# Pairing a minibinder with a strand of 3-dehydroquinate dehydratase

The site on this bacterial 3-dehydroquinate dehydratase posed a mixed chemical problem. A β-strand offered backbone hydrogen bonds, a nearby helix offered hydrophobic side chains, and the surrounding loops combined aromatic, polar and charged groups. A 68-residue minibinder had to accommodate all of them in one pose.

Target sequence: MITKLKVMQDSFKLLVTYRTKLQGGYGQFTNDSYLNLISDLANINGIDMIDIEWQADIDIEKHQRIITHLQQYNKEVVISHHNFESTPPLDELQFIFFKMQKFNPEYVKLAVMPHNKNDVLNLLQAMSTFSDTMDCKVVGISMSKTWTNK

Starting binder: MDVEVDVSPDRREATIRFRVKDLMIPRDGDDLPFTQAVMDRVRAAVREIADEYGIPSGALIIVELEDR

Here is the predicted structure of the unmutated complex.
Amino acid sequence: MITKLKVMQDSFKLLVTYRTKLQGGYGQFTNDSYLNLISDLANINGIDMIDIEWQADIDIEKHQRIITHLQQYNKEVVISHHNFESTPPLDELQFIFFKMQKFNPEYVKLAVMPHNKNDVLNLLQAMSTFSDTMDCKVVGISMSKTWTNK
Amino acid sequence: MDVEVDVSPDRREATIRFRVKDLMIPRDGDDLPFTQAVMDRVRAAVREIADEYGIPSGALIIVELEDR
């Protein structure tokens, strides 16, 4: 029974996330304690993908070591960034994608808050440019749940 | 346990939000690192939820562990 269920479950791809308060979640762990928590997930069986948050002021060498560590344990890495206040200009969106892809993750994820339709188009443009030029997969989210264009 | 479940319109992705304390064994004390035991319980719950919500094989399941 358990073996049958395990085989059926192995057809799902499982992405584990721990969203910190800084990036819109409830997570209490911050800074080095957050990174240690993420690093410890590498040794856990049954996880296919792990999300790690990016921000402009990270310790680049430490972030890279953790991402490489996860990948050595056969985890696919999603590097993610969230801006709940606004959508940066197109060139900044492209810069953020570029900084994240330099860690050689399997996915880059950027979630931003639109204030108008042009903000949504800028994110789509940055995603399109990134997808055309990089092997890394891209996820872009315009947080438009309650957003209304005038 | 109470979980939030969001299934994408095309049913190729689902997000399941767990509160970490709902996954704890009461005897574990104050420290709540992600362990094999916690993740085994998450995987079991994901299997049940996927069956309940009709989430197809090959879907991406995004598990969000919330420390609240």

All structures and binding outcomes here were computed, and none was tested by experiment. Each mutant was built on, and compared with, the best design so far, called the parent. Mutations always refer to the binder.

At the start, the binder's third strand and the loop before it paired with the target backbone from S11 to T17. Its first helix lay against target F12, L14 and I44 to I47, and its C-terminal tail reached target Y18 and Y26.

## The loop and helix beside the strand

Swapped into the parent, F34L/L60I impaired predicted binding. In the binder loop, F34 had touched target Y18, L37 and L41, whereas the smaller leucine no longer reached Y18. On the strand, residue 60 traded target K13 for M49, and neighbouring I61 lost target L14. The aromatic ring may have spanned its patch better, but either mutation could have been responsible.

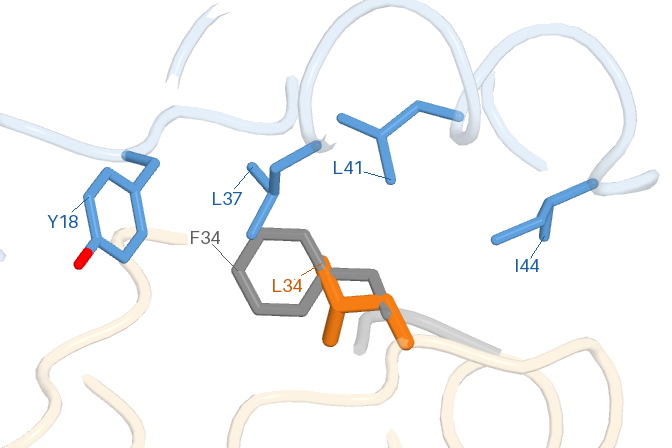
F34L near target Y18, L37, L41 and I44, with the old side chain gray, the new one orange and target residues blue. Only one of the repeated predictions is pictured each time, with dashes for its possible hydrogen bonds; the text follows the consensus of the predictions, so the two can differ.

The helix mutations M39D/R47K greatly weakened modelled binding. Binder M39 had rested on target I44 and I47. Aspartate kept I44 and hydrogen-bonded to the target N45 backbone, but gave up I47, while binder Q36 lost its own bond to N45. Neither residue at position 47 made a steady contact, so a charge placed against hydrophobic side chains seemed the likelier cause.

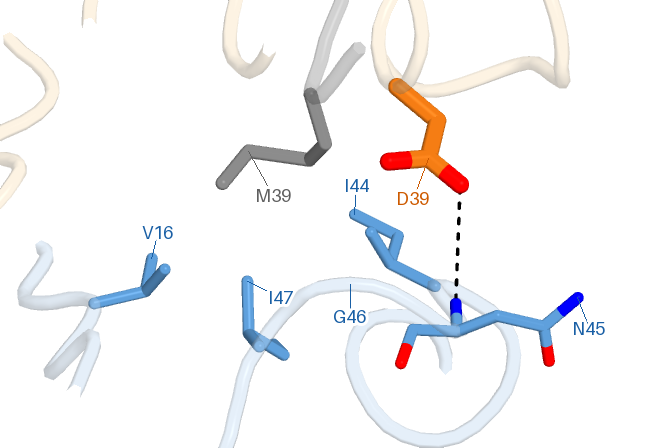
M39D with target V16, I44, N45, G46 and I47.

## The third strand and its tail

For R47K/D67E, the model returned poorer binding. The longer acid in the tail kept its hydrogen bond to target Y18 and also reached target Q28. Binder K47 settled against target F12 as binder A50 left it. The contacts, which looked richer if anything, did not explain the decline.

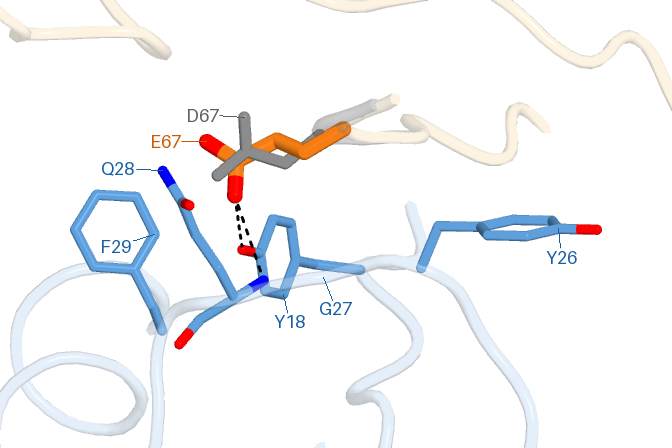
D67E among target Y18, Y26, G27, Q28 and F29.

The expected effect of L60I/E66Q on affinity was detrimental. Isoleucine again moved from target K13 to M49, while glutamine stayed on target Y26 as glutamate had. Elsewhere, binder Q36 slipped off target I44 and binder R68 off target Y26. L60I had now appeared in two weaker mutants, though never alone.

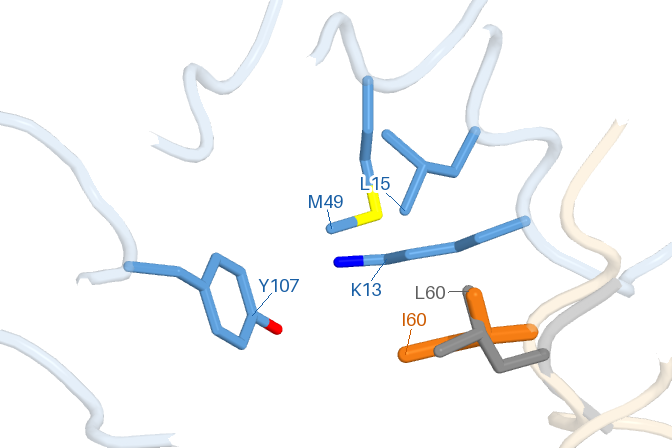
L60I beside target K13, L15, M49 and Y107.

Introduced together, I55Y/L60M/E66M sharply reduced predicted binding. Binder I55, in a loop, had only grazed target F12, and tyrosine found no stable partner. M60 left target K13 for L15 and M49, and M66 remained on target Y26. Departure from K13 was a recurring feature, but these modest changes did not account for so large a loss.

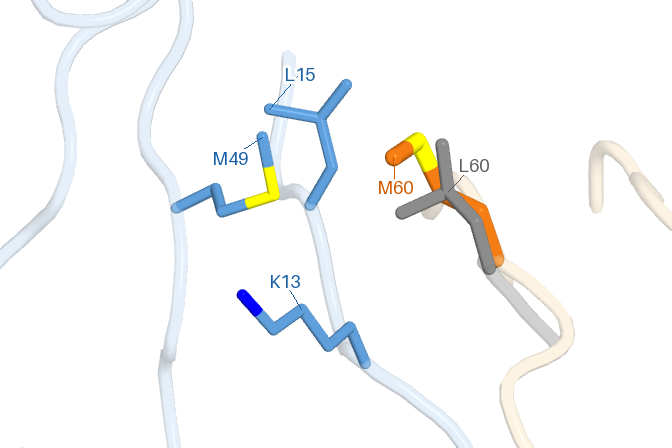
L60M with target K13, L15 and M49.

The loop and strand mutations D31N/L65I strengthened modelled binding, and this mutant became the parent. Binder N31 brushed target F29, where aspartate had made no lasting contact, and I65 retained the backbone hydrogen bond to target T17. With so little change in contacts, the cause was uncertain. The preference of β-branched isoleucine for strands may have helped, as may removing a loop charge.

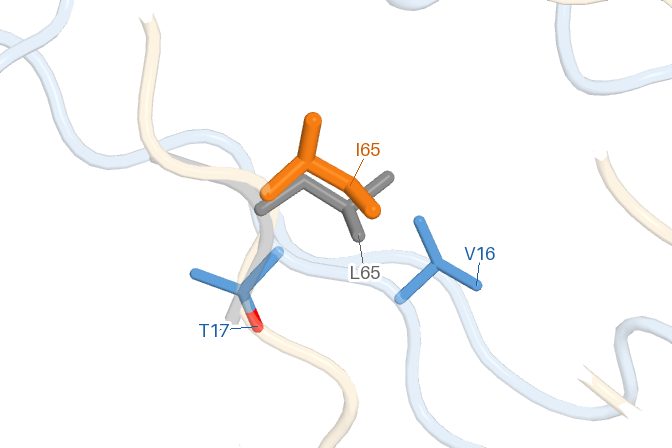
L65I next to target V16 and T17.

The prediction for A50V/S57A/D67Y was much poorer binding. In the parent, binder D67 hydrogen-bonded to target Y18 and the target Q28 backbone. Tyrosine made neither bond and only skimmed target Y26 and Q28. Binder V50 stayed on target F12, and A57 kept just a faint touch on target S11. New helix contacts with target D10 and F12 did not compensate, plausibly because the tail had lost its polar anchor.

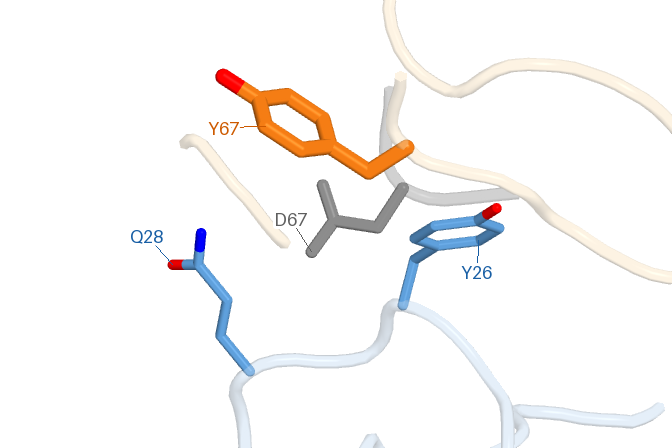
D67Y near target Y26 and Q28, with the old binder laid onto the new pose.

The computed effect of D51E/V63E was severely detrimental, and no reliable pose emerged. Binder D51, on the helix, had lacked a steady partner. V63, however, lay against target V16 and paired through its backbone with target L15 and T17. A carboxylate in the middle of this pairing would probably be costly to remove from water.

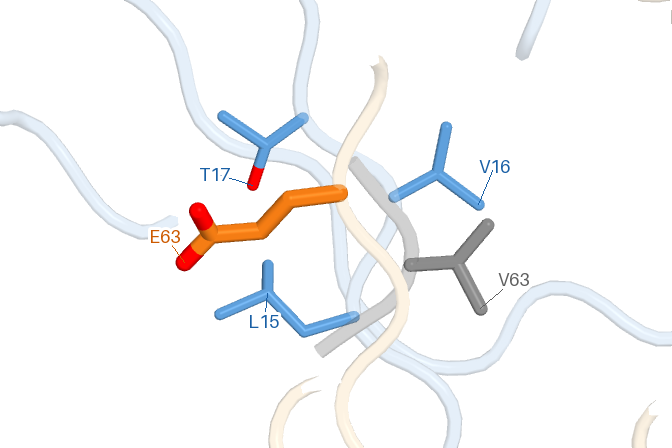
V63E laid onto the parent's pose, beside target L15, V16 and T17.

Placed in the parent, P56L/L60Y/I65P impaired predicted binding so badly that the binder could not be positioned with confidence. Binder P56 had been marginal to target F12, L60 had rested on target K13, and I65 had bonded to the target T17 backbone. Proline lacks an amide hydrogen and distorts strands, making I65P a natural suspect, although the other mutations could have contributed.

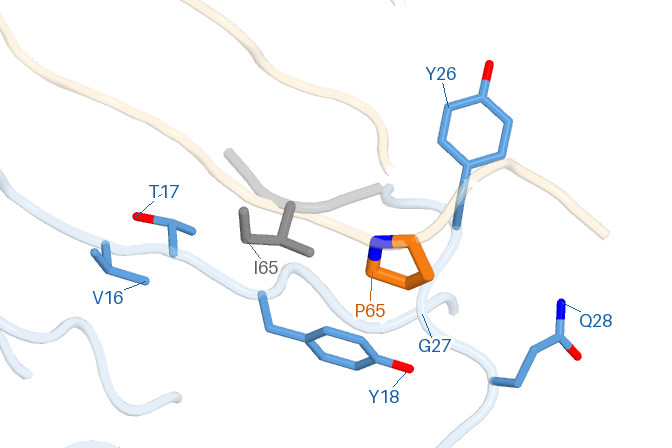
I65P laid onto the parent's pose, with target V16, T17, Y18, Y26 and Q28.

## The strand along target L14 to T17

The loop and strand mutations L32M/V63A/E64D enhanced modelled binding and were carried forward as the new parent. Binder D64 hydrogen-bonded to target T17, which the longer glutamate had hardly met. A63 gave up target V16 but preserved the backbone pairing, and M32 exchanged target Y18 for L37 while keeping F29. On the binder helix, R43 gained a salt bridge to target D10, and V46 replaced A50 against target F12. Shorter side chains may have let the strands sit more comfortably, but no single mutation could be credited.

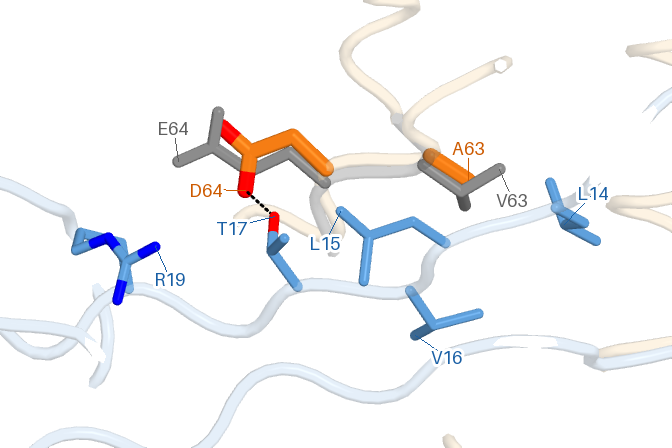
V63A/E64D across from target L14, L15, V16, T17 and R19.

With A63V/I65L, the model gave weaker binding. These mutations restored two starting residues, adding contact between binder V63 and target L14, and between binder L65 and target V16. Backbone pairing survived, but binder D67 lost its bond to target Q28, and binder A50 took over from V46 on target F12. The result supported the A63/I65 combination and showed that added hydrophobic contact need not mean a better fit.

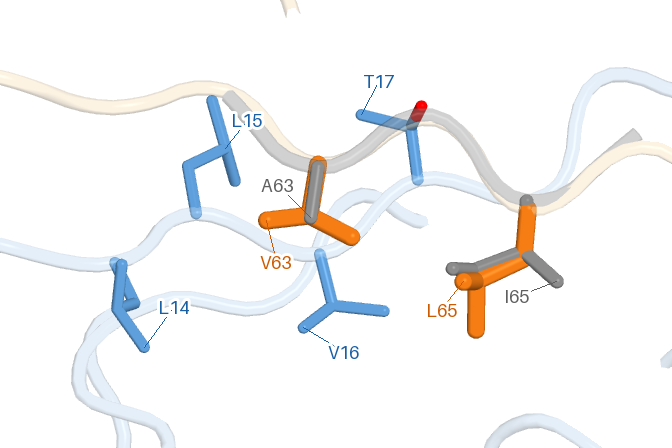
A63V/I65L opposite target L14, L15, V16 and T17.

The expected effect of I61Y/D64H/E66I on affinity was unfavorable. Binder I61 had touched both target F12 and L14, whereas tyrosine kept only F12, along with the backbone bonds. Histidine at 64 lost the hydrogen bond to target T17 and merely brushed T17 and R19. Binder I66 still met target Y26. Either of the first two changes offered a plausible explanation.

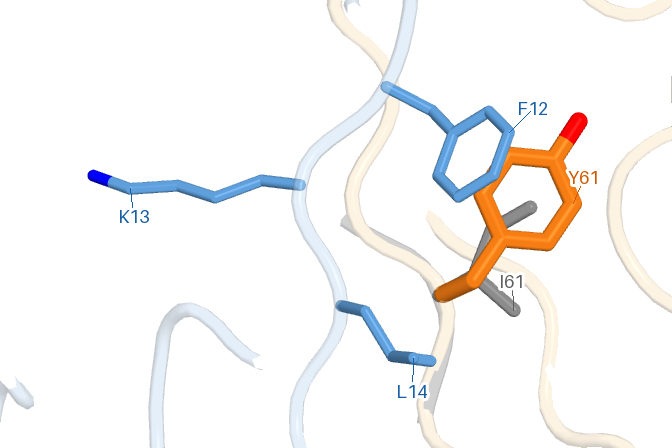
I61Y beside target F12, K13 and L14.

## Where the helix, loop and strand meet

Substituted into the parent, Q36D/I65L lowered predicted binding. Binder Q36, on the helix, had lain against target I44 and N45 and hydrogen-bonded to the N45 backbone. The shorter aspartate scarcely reached I44. Binder R43 picked up a bond to that backbone, but both it and R47 lost their salt bridges to target D10. Leucine at 65 again touched target V16, and again the mutant fell short.

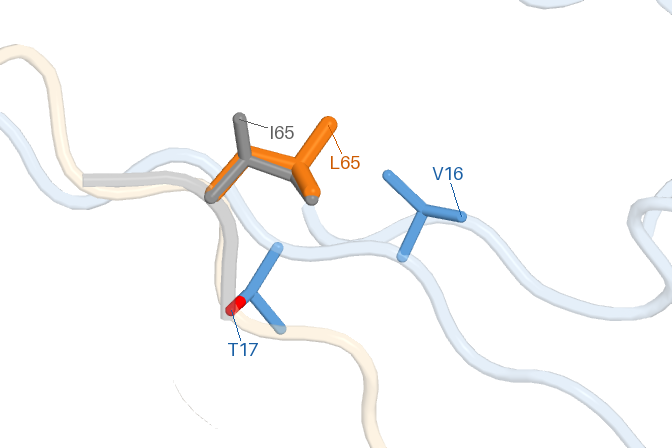
I65L alongside target V16 and T17.

The loop and strand mutations F34E/I65F greatly weakened modelled binding. In this parent, binder F34 covered target V16, Y18, L37 and L41, and glutamate held none of them. Binder F65 reached target V16 and kept the backbone bond to T17. Replacing a ring that spanned the hydrophobic patch with a charge was the likeliest source of the loss.

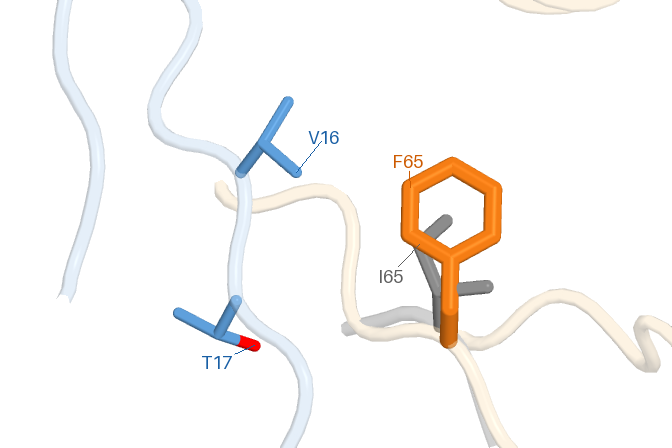
I65F against target V16 and T17.

The model's result for I61V/I65R was far poorer binding, with no trustworthy pose. Valine removed a carbon from the side chain that had touched target F12 and L14. Arginine put a long, charged group where the strand paired with target T17, near hydrophobic V16. The latter was the more drastic change, but without a pose the two could not be separated.

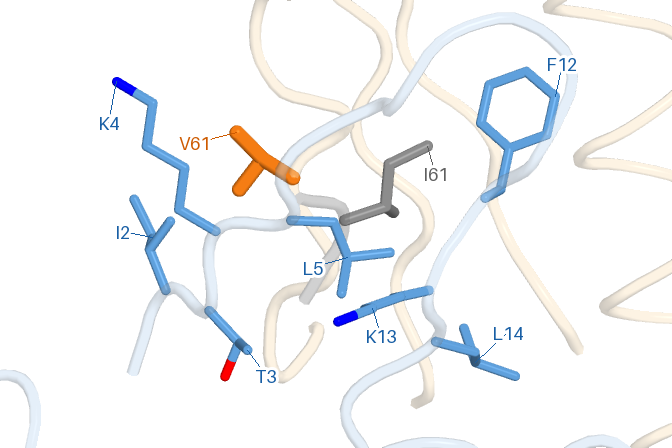
I61V near target L5, F12, K13 and L14.

The predicted effect of M39G/I61L/A63Q was strongly detrimental, and the binder's placement again became uncertain. Glycine removed the side chain that had covered target I44 and I47, and it tends to destabilize helices. Leucine altered the branching against target F12 and L14, while glutamine brought a larger, polar group into the strand pairing. Any of these could have contributed.

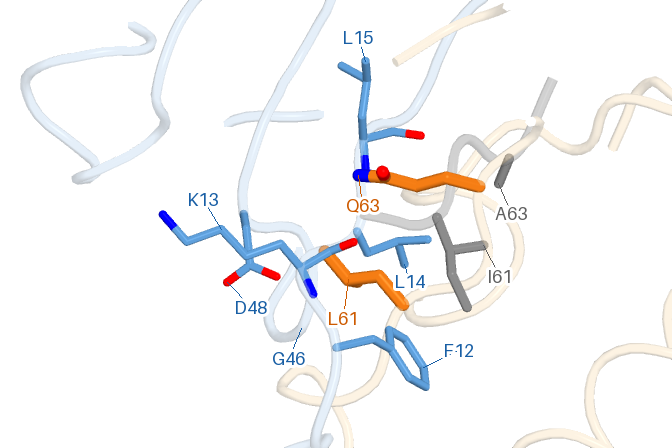
I61L/A63Q laid onto the parent's pose, with target F12, K13, L14 and L15.

## The polar contacts of the helix

Added to the parent, R43E/A63N severely impaired computed binding and left no dependable pose. Binder R43 had formed a salt bridge to target D10 and lain against target L14 and G46, so glutamate would have put like charges near each other. Asparagine was the third polar residue at position 63 to accompany a lost pose, each time alongside other mutations.

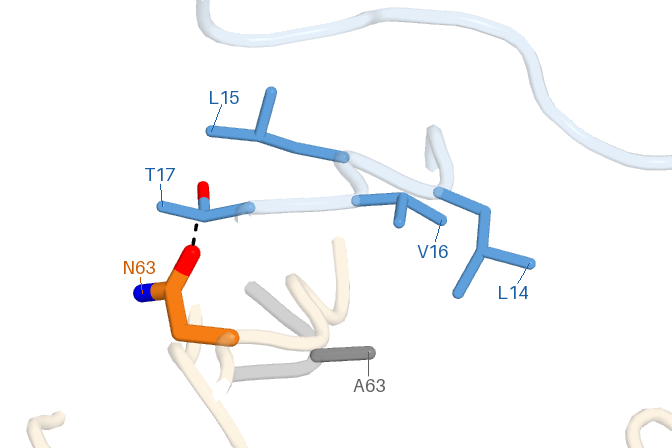
A63N opposite target L14, L15, V16 and T17.

The helix and tail mutations Q36N/R68E weakened predicted binding by a wide margin, and the pose shifted. Binder N36 lost the bond to target N45 and only grazed I44, while E68 no longer held target Y26. Binder F34 came away from target L37 and L41, and R43 from target D10, despite new contacts elsewhere. As with aspartate, the shorter side chain at 36 seemed to lack the necessary reach.

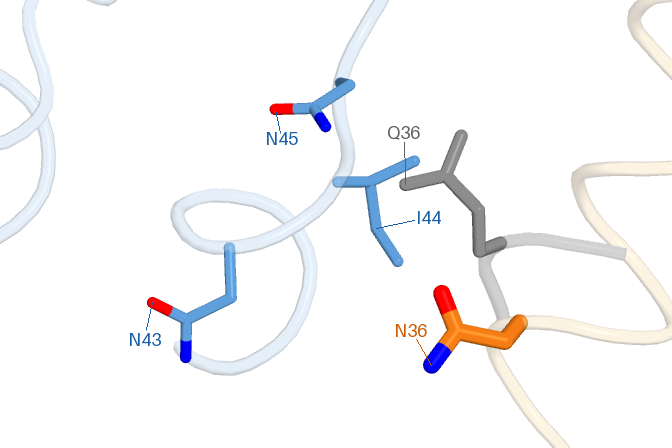
Q36N beside target N43, I44 and N45.

For R47Q/S57D, the model showed essentially unaltered binding, and the parent was retained. Binder Q47 stayed on target F12 but lost the salt bridge to target D10, as did binder R43. In the loop, binder D57 came close to the like charge of D10. That this was tolerated suggested the salt bridges contributed little, perhaps because they were exposed to water.

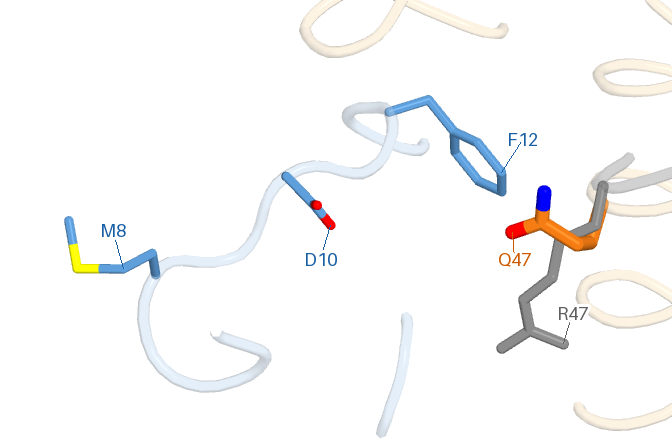
R47Q with target M8, D10 and F12.

## What the target wants

The best design carried D31N/L32M/V63A/E64D/L65I. It had a confidently modelled interface and far better predicted binding than the start.

Final binder: MDVEVDVSPDRREATIRFRVKDLMIPRDGDNMPFTQAVMDRVRAAVREIADEYGIPSGALIIADIEDR

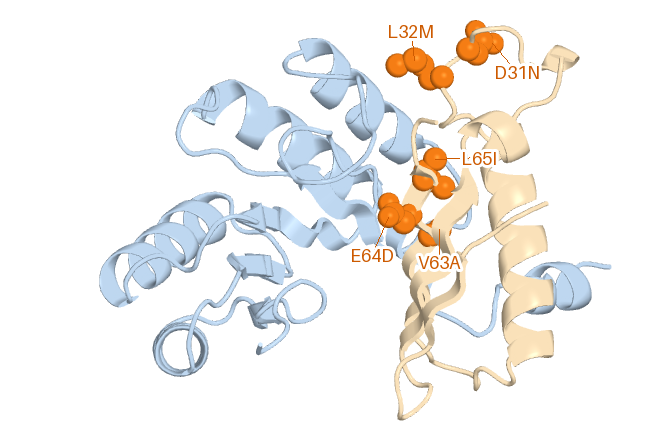
The whole final complex, with the target pale blue, the binder pale orange and side chains that differ from the start as orange spheres.

Because every mutant combined mutations, preferences at single positions remained inferences. The predictions favored an unbroken strand pairing, with binder residues 58, 59, 61, 63 and 65 bonded to the target backbone from S11 to T17. Along it, they favored leucine at 60 against target K13, isoleucine at 61 over target F12 and L14, a small nonpolar residue at 63, a short hydrogen-bond acceptor at 64 for target T17, and isoleucine at 65.

Beside the strand, they favored hydrophobic cover: binder F34 on target V16, Y18, L37 and L41, binder M39 on target I44 and I47, and binder M32 on target F29 and L37. The preferred polar anchors were binder Q36, long enough to reach the target N45 backbone, and binder D67, bonded to target Y18 and Q28, with binder E66 and R68 resting on target Y26. Salt bridges to target D10 appeared dispensable, although reversing the charge at binder 43 accompanied a lost pose.

The predictions argued against acids at binder 34 or 39, polar residues at 63, proline or arginine at 65, a shortened side chain at 36 and an aromatic ring at 67. They favored a strand that fitted well over one that simply touched more of the target.